Client: Which surface of the target does this binder cover?

Consultant: The target is S-adenosylmethionine decarboxylase proenzyme from Candidatus Marsarchaeota group 2. The binder, a 67-residue miniprotein, lays two helices and a loop across a face made largely of beta strands, where greasy side chains mix with histidines and charged groups. Every structure here is computed, and so is every verdict on whether binding rises, falls or holds; nothing is measured.

Client: Here is the target sequence: MSGGAEMVSGRHVMVELYGCCYKTLSDLELIKQILIDIATRLGSRILSEHFVKLDPGISGVLVIGESHISIHTWPEKSYASIDIYTCNKSSDLDEALLFVKKRFNPIQQCALLVERGLPEGFRVTEMKWGESHIEKSEMAQHVRE

And here is the starting binder: MRFRVTPDFDAISVLSPELKREFADLLQEIVDMAAELEDENPKLQQAVINAAERSAEGHGLRFERID

A model of the two together, with the target as the first chain:
Amino acid sequence: MSGGAEMVSGRHVMVELYGCCYKTLSDLELIKQILIDIATRLGSRILSEHFVKLDPGISGVLVIGESHISIHTWPEKSYASIDIYTCNKSSDLDEALLFVKKRFNPIQQCALLVERGLPEGFRVTEMKWGESHIEKSEMAQHVRE
Amino acid sequence: MRFRVTPDFDAISVLSPELKREFADLLQEIVDMAAELEDENPKLQQAVINAAERSAEGHGLRFERID
Repeated sequence: MSGGAEMVSGRHVMVELYGCCYKTLSDLELIKQILIDIATRLGSRILSEHFVKLDPGISGVLVIGESHISIHTWPEKSYASIDIYTCNKSSDLDEALLFVKKRFNPIQQCALLVERGLPEGFRVTEMKWGESHIEKSEMAQHVRE
Repeated sequence: MRFRVTPDFDAISVLSPELKREFADLLQEIVDMAAELEDENPKLQQAVINAAERSAEGHGLRFERID
């Protein structure tokens, strides 16, 4: 690897949060601020915000550059899903994911990272939260073989 | 498993028609990549598909199996 020419043109993280507090998932201003803070931690410029409260749930999207961060909450199910699509490096992503866990305080969480634009195709990684770090387990390396 | 993700312009959503198209295209790429996992990791394929379907529902998109 040493400085190889591998290129990743985009990363999409699909985050699932289970067992979140009803109050957190139904608070529109809090949800909006959390997404803004995620964008800031990723070093992304926010171009627009689109949020709506569909009682009890919230749907929201931040458009960032040529990408987005979105959230959909189901407070009645204690569940939220977050999509992060970004070109930023993985270390920024790990810190953003740790921030998400801290703010939502879920009972259980998981995430899938899909990387595309690799020379040969794509890579899928399962991400799990440890106490203070993100554990990564590459599940499929379609093209690196 | 293969899926088509398209805008649902009759669905109530915070997204403009342009954003619905962009998000549909992004999710379409994800489900297409997930189809490549069918032989080597069908459980991961299913997890990716489930996540994509939930995202599509939240964005006012149609999510249809086509095979």

Each mutant is compared with the working design, the best so far. Is N to A at position 50 deleterious to binding?

Consultant: No, it is predicted to be neutral. This position in the binder's second helix has no persistent contact with the target as either asparagine or alanine, so there is probably little to lose or gain. N50 stays.

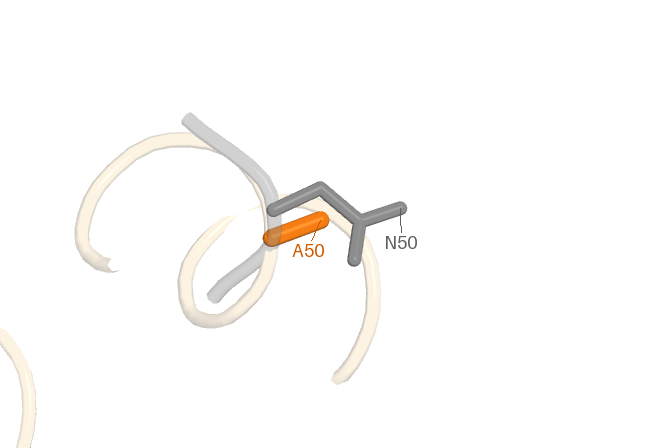
N to A at position 50, with no target residue near enough to draw; close-ups show the old side chain in gray, the new in orange and target residues in blue. In every panel, a dashed line is a polar contact in that particular model; the description keeps to bonds found in a majority of the models.

Client: Does L to R at position 19 improve the fit?

Consultant: No, predicted binding worsens. L19, in the binder's first helix, rests against the target's V63, whereas the arginine mutant cannot be placed reliably. A charged group probably suits that greasy spot poorly. Leucine stays.

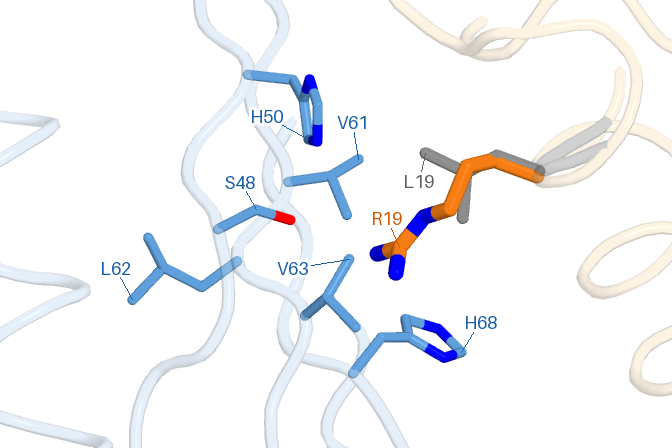
L to R at position 19, overlaid on the earlier design's pose, with target H50, V61, V63 and H68.

Client: Give me a call on L to Q at position 26: keep, cut or indifferent?

Consultant: Keep; modelled binding improves, and this becomes the working design. Both side chains lie against the target's Y85 from the first helix. Elsewhere, binder L44 and H59 settle against target A140 and S70 respectively, while binder M33 leaves target V114 and binder R54 stops leaning on target Y79. An amide may suit the polar surroundings of Y85, though the contacts give no clear cause.

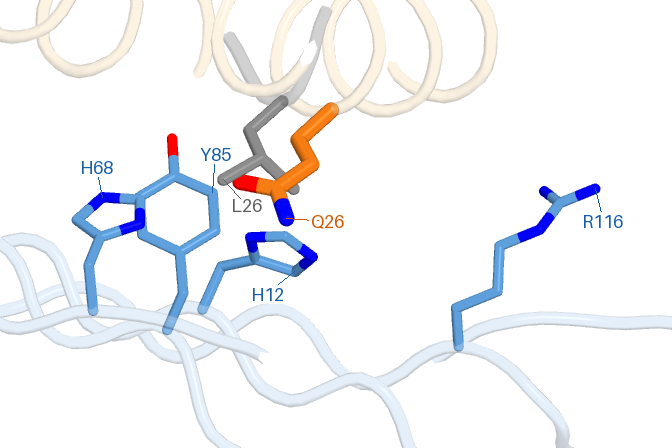
L to Q at position 26, with target H12, H68, Y85 and R116.

Client: Gain, loss or no change from F to H at position 23?

Consultant: A predicted loss. F23 in the binder's first helix sits against the target's V61 and H68, and with histidine no dependable binding arrangement emerges. Histidine keeps a ring, but a smaller, more polar one that probably covers the valine less well.

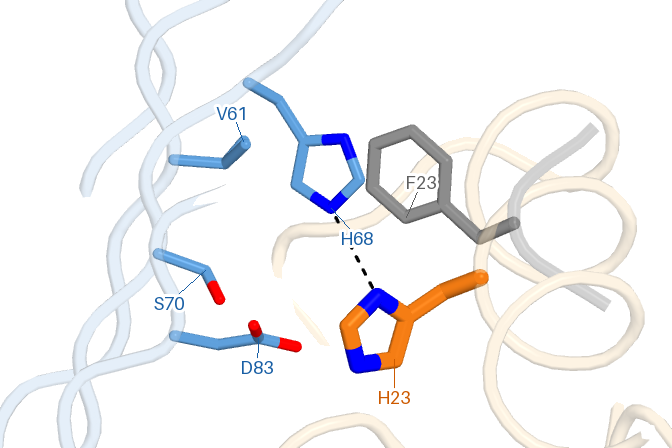
F to H at position 23, with target V61, H68, S70 and D83.

Client: How does F to M at position 23 compare with the working design?

Consultant: It is expected to underperform. Its placement is also uncertain, so I cannot say what replaces the contacts with target V61 and H68. Methionine is greasy but flexible, which suggests that phenylalanine's broad, rigid face matters as well as its hydrophobicity. F23 stays.

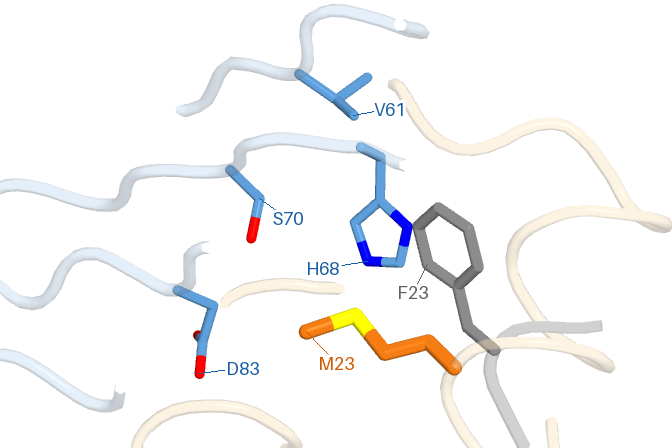
F to M at position 23, with target V61, H68, S70 and D83.

Client: Would Q to F at position 26 harm binding?

Consultant: Yes, it is expected to. Glutamine lies against the target's Y85, while phenylalanine yields no trustworthy model of the complex. With leucine also trailing glutamine, I infer that this site prefers a slim, polar side chain to a greasy one. Q26 stays.

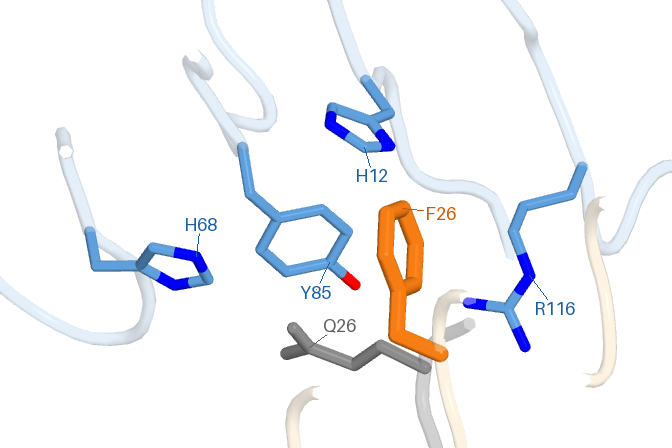
Q to F at position 26, with target H12, H68, Y85 and R116.

Client: Does S to R at position 55 make the surfaces more complementary?

Consultant: Yes, predicted binding improves greatly, and the working design takes the arginine. Serine, in the second helix, only hydrogen-bonds to the target's D83. Arginine packs against target M14 and D83, forms salt bridges with E16 and D83, and hydrogen-bonds to the backbone of V15 and I82. Its long stem and positive, hydrogen-donating tip seem well matched to this acidic site. Meanwhile, binder M33 regains target V114, and binder H59 gives up target S70 while hydrogen-bonding to H72.

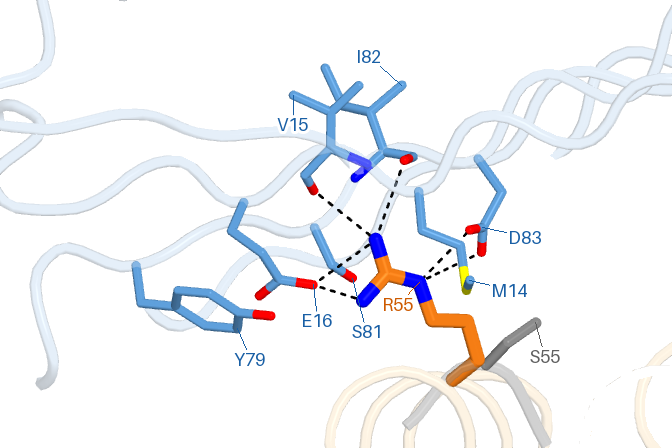
S to R at position 55, with target M14, V15, E16, I82 and D83.

Client: Keep, cut or indifferent on R to K at position 54?

Consultant: Cut; computed binding worsens. R54, in the second helix, forms a salt bridge with the target's E16 and both hydrogen-bonds to and leans on Y79. Lysine retains only the packing on Y79, and binder M33 slips off target V114. Charge alone seems insufficient: arginine's broad tip can bridge partners that lysine's single amine misses.

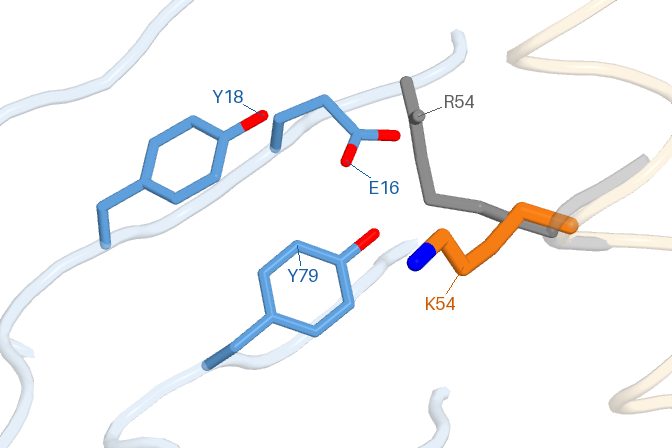
R to K at position 54, with target E16, Y18 and Y79.

Client: Is E to D at position 36 a gain, a loss or no change?

Consultant: No real change is predicted. E36, in the first helix, touches the target's F122 and H142 and hydrogen-bonds to H142. The shorter aspartate touches the same residues without the hydrogen bond, so that bond probably contributes little. E36 stays.

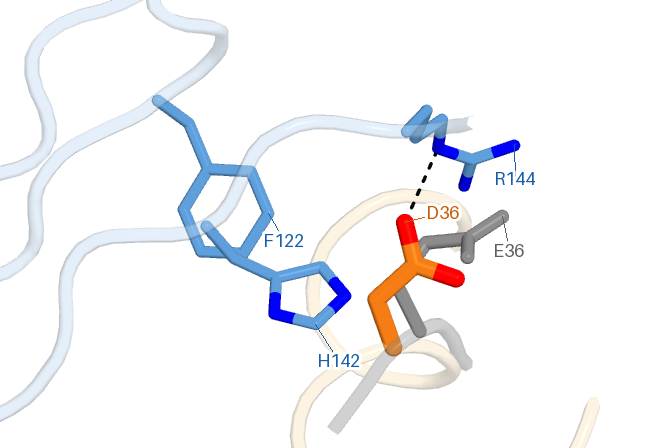
E to D at position 36, with target F122, H142 and R144.

Client: Weigh H to N at position 59 against the working design.

Consultant: It is predicted to bind less well, so H59 stays. At this position in the second helix, histidine and asparagine each pack against and hydrogen-bond to the target's H72. The contacts do not explain the drop.

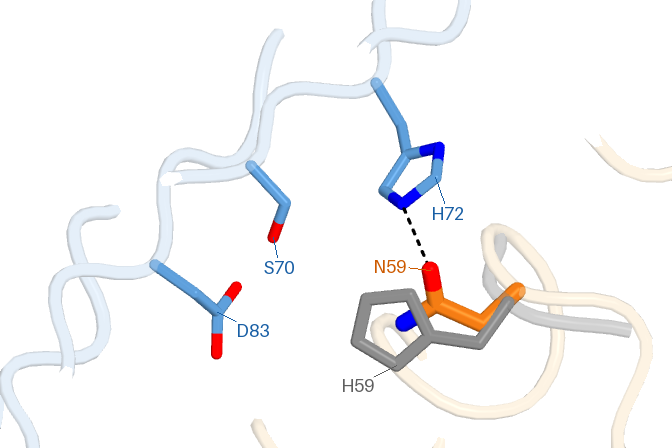
H to N at position 59, with target S70, H72 and D83.

Client: Is F to N at position 23 deleterious?

Consultant: Yes, by the predictions, and F23 stays. Asparagine hydrogen-bonds to the target's H68 but gives up the packing on V61 and H68. Binder V14 and L19 pick up target G60 and H68 respectively, while binder E36 and L37 lose target F122 and binder A51 loses target M14. The binder seems to shift without its ring, and the new hydrogen bond does not compensate.

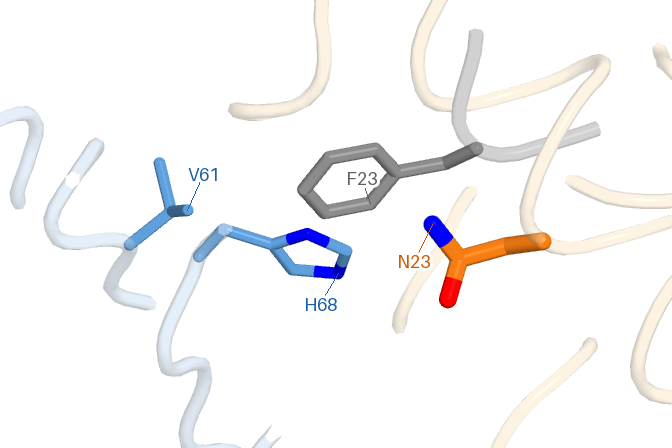
F to N at position 23, with target V61 and H68.

Client: Does R to M at position 55 give a better fit?

Consultant: No, modelled binding worsens sharply, and the mutant has no convincing position on the target. Methionine offers length, but cannot reproduce arginine's salt bridges to target E16 and D83 or its hydrogen bonds to the V15 and I82 backbone. Since short, uncharged serine also falls far behind, reach and a charged tip appear to work together. R55 stays.

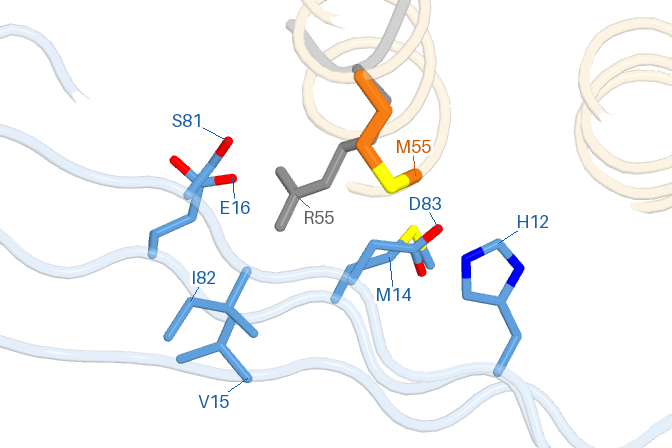
R to M at position 55, with target M14, V15, E16, I82 and D83.

Client: What is your call on A to D at position 47?

Consultant: Cut; binding is expected to weaken. A47, in the second helix, just grazes the target's L112, and aspartate finds no lasting partner. Placing a charge beside a leucine may cost hydration with nothing in return.

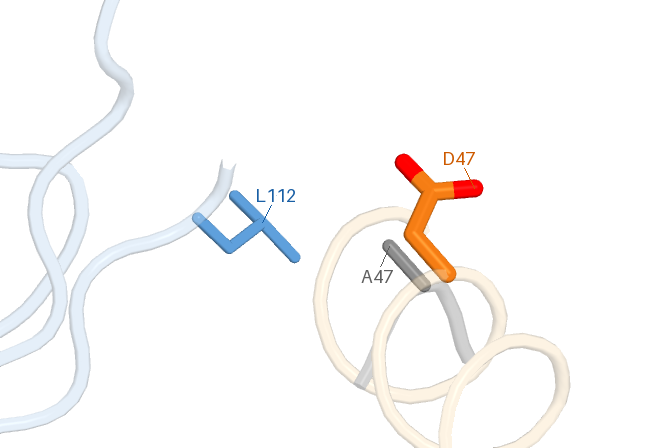
A to D at position 47, with target L112.

Client: Gain, loss or no change from L to M at position 19?

Consultant: A predicted gain, carried into the working design. Leucine by now only brushes the target's V63, whereas methionine rests against V61. Its unbranched, flexible chain probably reaches the greasy patch more easily, without the charge that arginine brings.

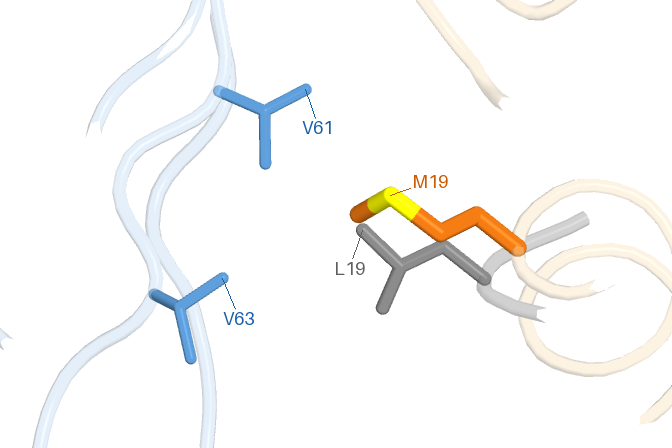
L to M at position 19, with target V61 and V63.

Client: Evaluate M to W at position 33 against the working design.

Consultant: It is predicted to underperform by a wide margin, so M33 stays. From the first helix, methionine nestles among the target's V114, R116 and F122; tryptophan lies against V124 and A140 instead. Binder E36 loses its packing on target F122 and H142, and binder L37 loses F122 too. Binder V14 gains target G60 and V61, and binder R54 gains a hydrogen bond to target Y18, but these do not make up the difference. The bulky ring probably cannot fit methionine's niche and disturbs its neighbours.

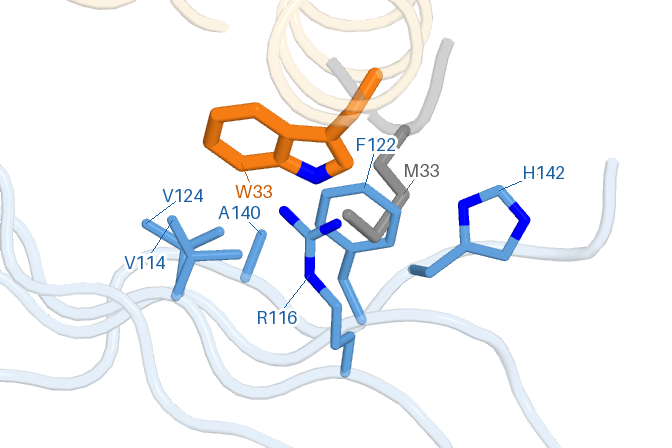
M to W at position 33, with target V114, R116, F122, V124 and A140.

Client: Does H to D at position 59 hurt binding?

Consultant: No, it is predicted to be about neutral, and H59 stays. Aspartate keeps the hydrogen bond to the target's H72 but not the packing, while binder A47 settles against target L112. Its charge might offset the smaller size, though the contacts leave open why it fares better than asparagine.

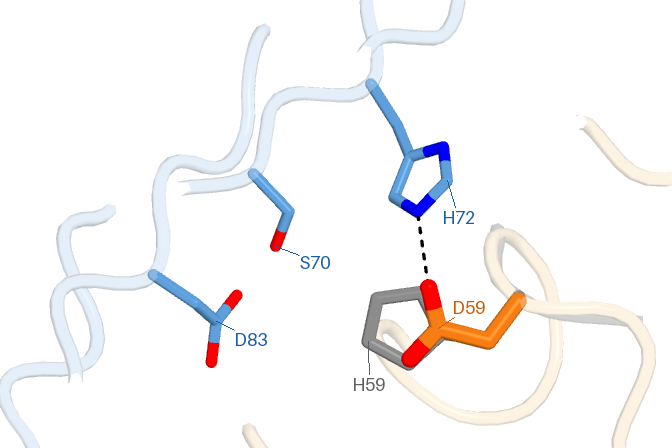
H to D at position 59, with target S70, H72 and D83.

Client: Which design is best overall?

Consultant: The one with three swaps: L to Q at position 26, S to R at position 55 and L to M at position 19. It is predicted to bind far better than the start, with a confidently modelled interface in which Q26 also hydrogen-bonds to the target's H68.

Its sequence is: MRFRVTPDFDAISVLSPEMKREFADQLQEIVDMAAELEDENPKLQQAVINAAERRAEGHGLRFERID

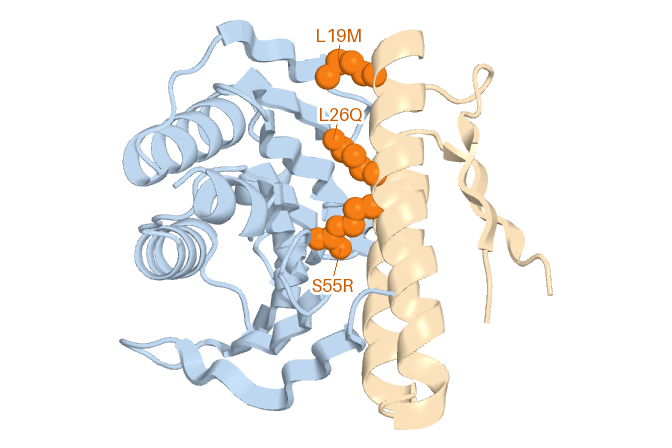
The final complex, with the target in pale blue, the binder in pale orange and side chains that differ from the start as orange spheres.

Client: So what does this target want from a binder?

Consultant: Above all, the predictions favor arginine at binder position 55, reaching target E16, D83 and the nearby backbone, with another arginine at 54 for E16 and Y79. Along the first helix, they favor flexible, greasy methionine at 19 against target V61, phenylalanine at 23 against V61 and H68, polar glutamine at 26 beside Y85 and H68, and methionine at 33 among V114, R116 and F122. At 59, histidine or aspartate serves as a partner for target H72, while 36 and 50 tolerate the swaps tried.

They disfavor arginine at 19, aspartate at 47, histidine, methionine or asparagine at 23, lysine at 54 and asparagine at 59, along with a bulky aromatic at 26 or 33. The steepest predicted losses come from tryptophan at 33 and from trading the charged tip at 55 for methionine.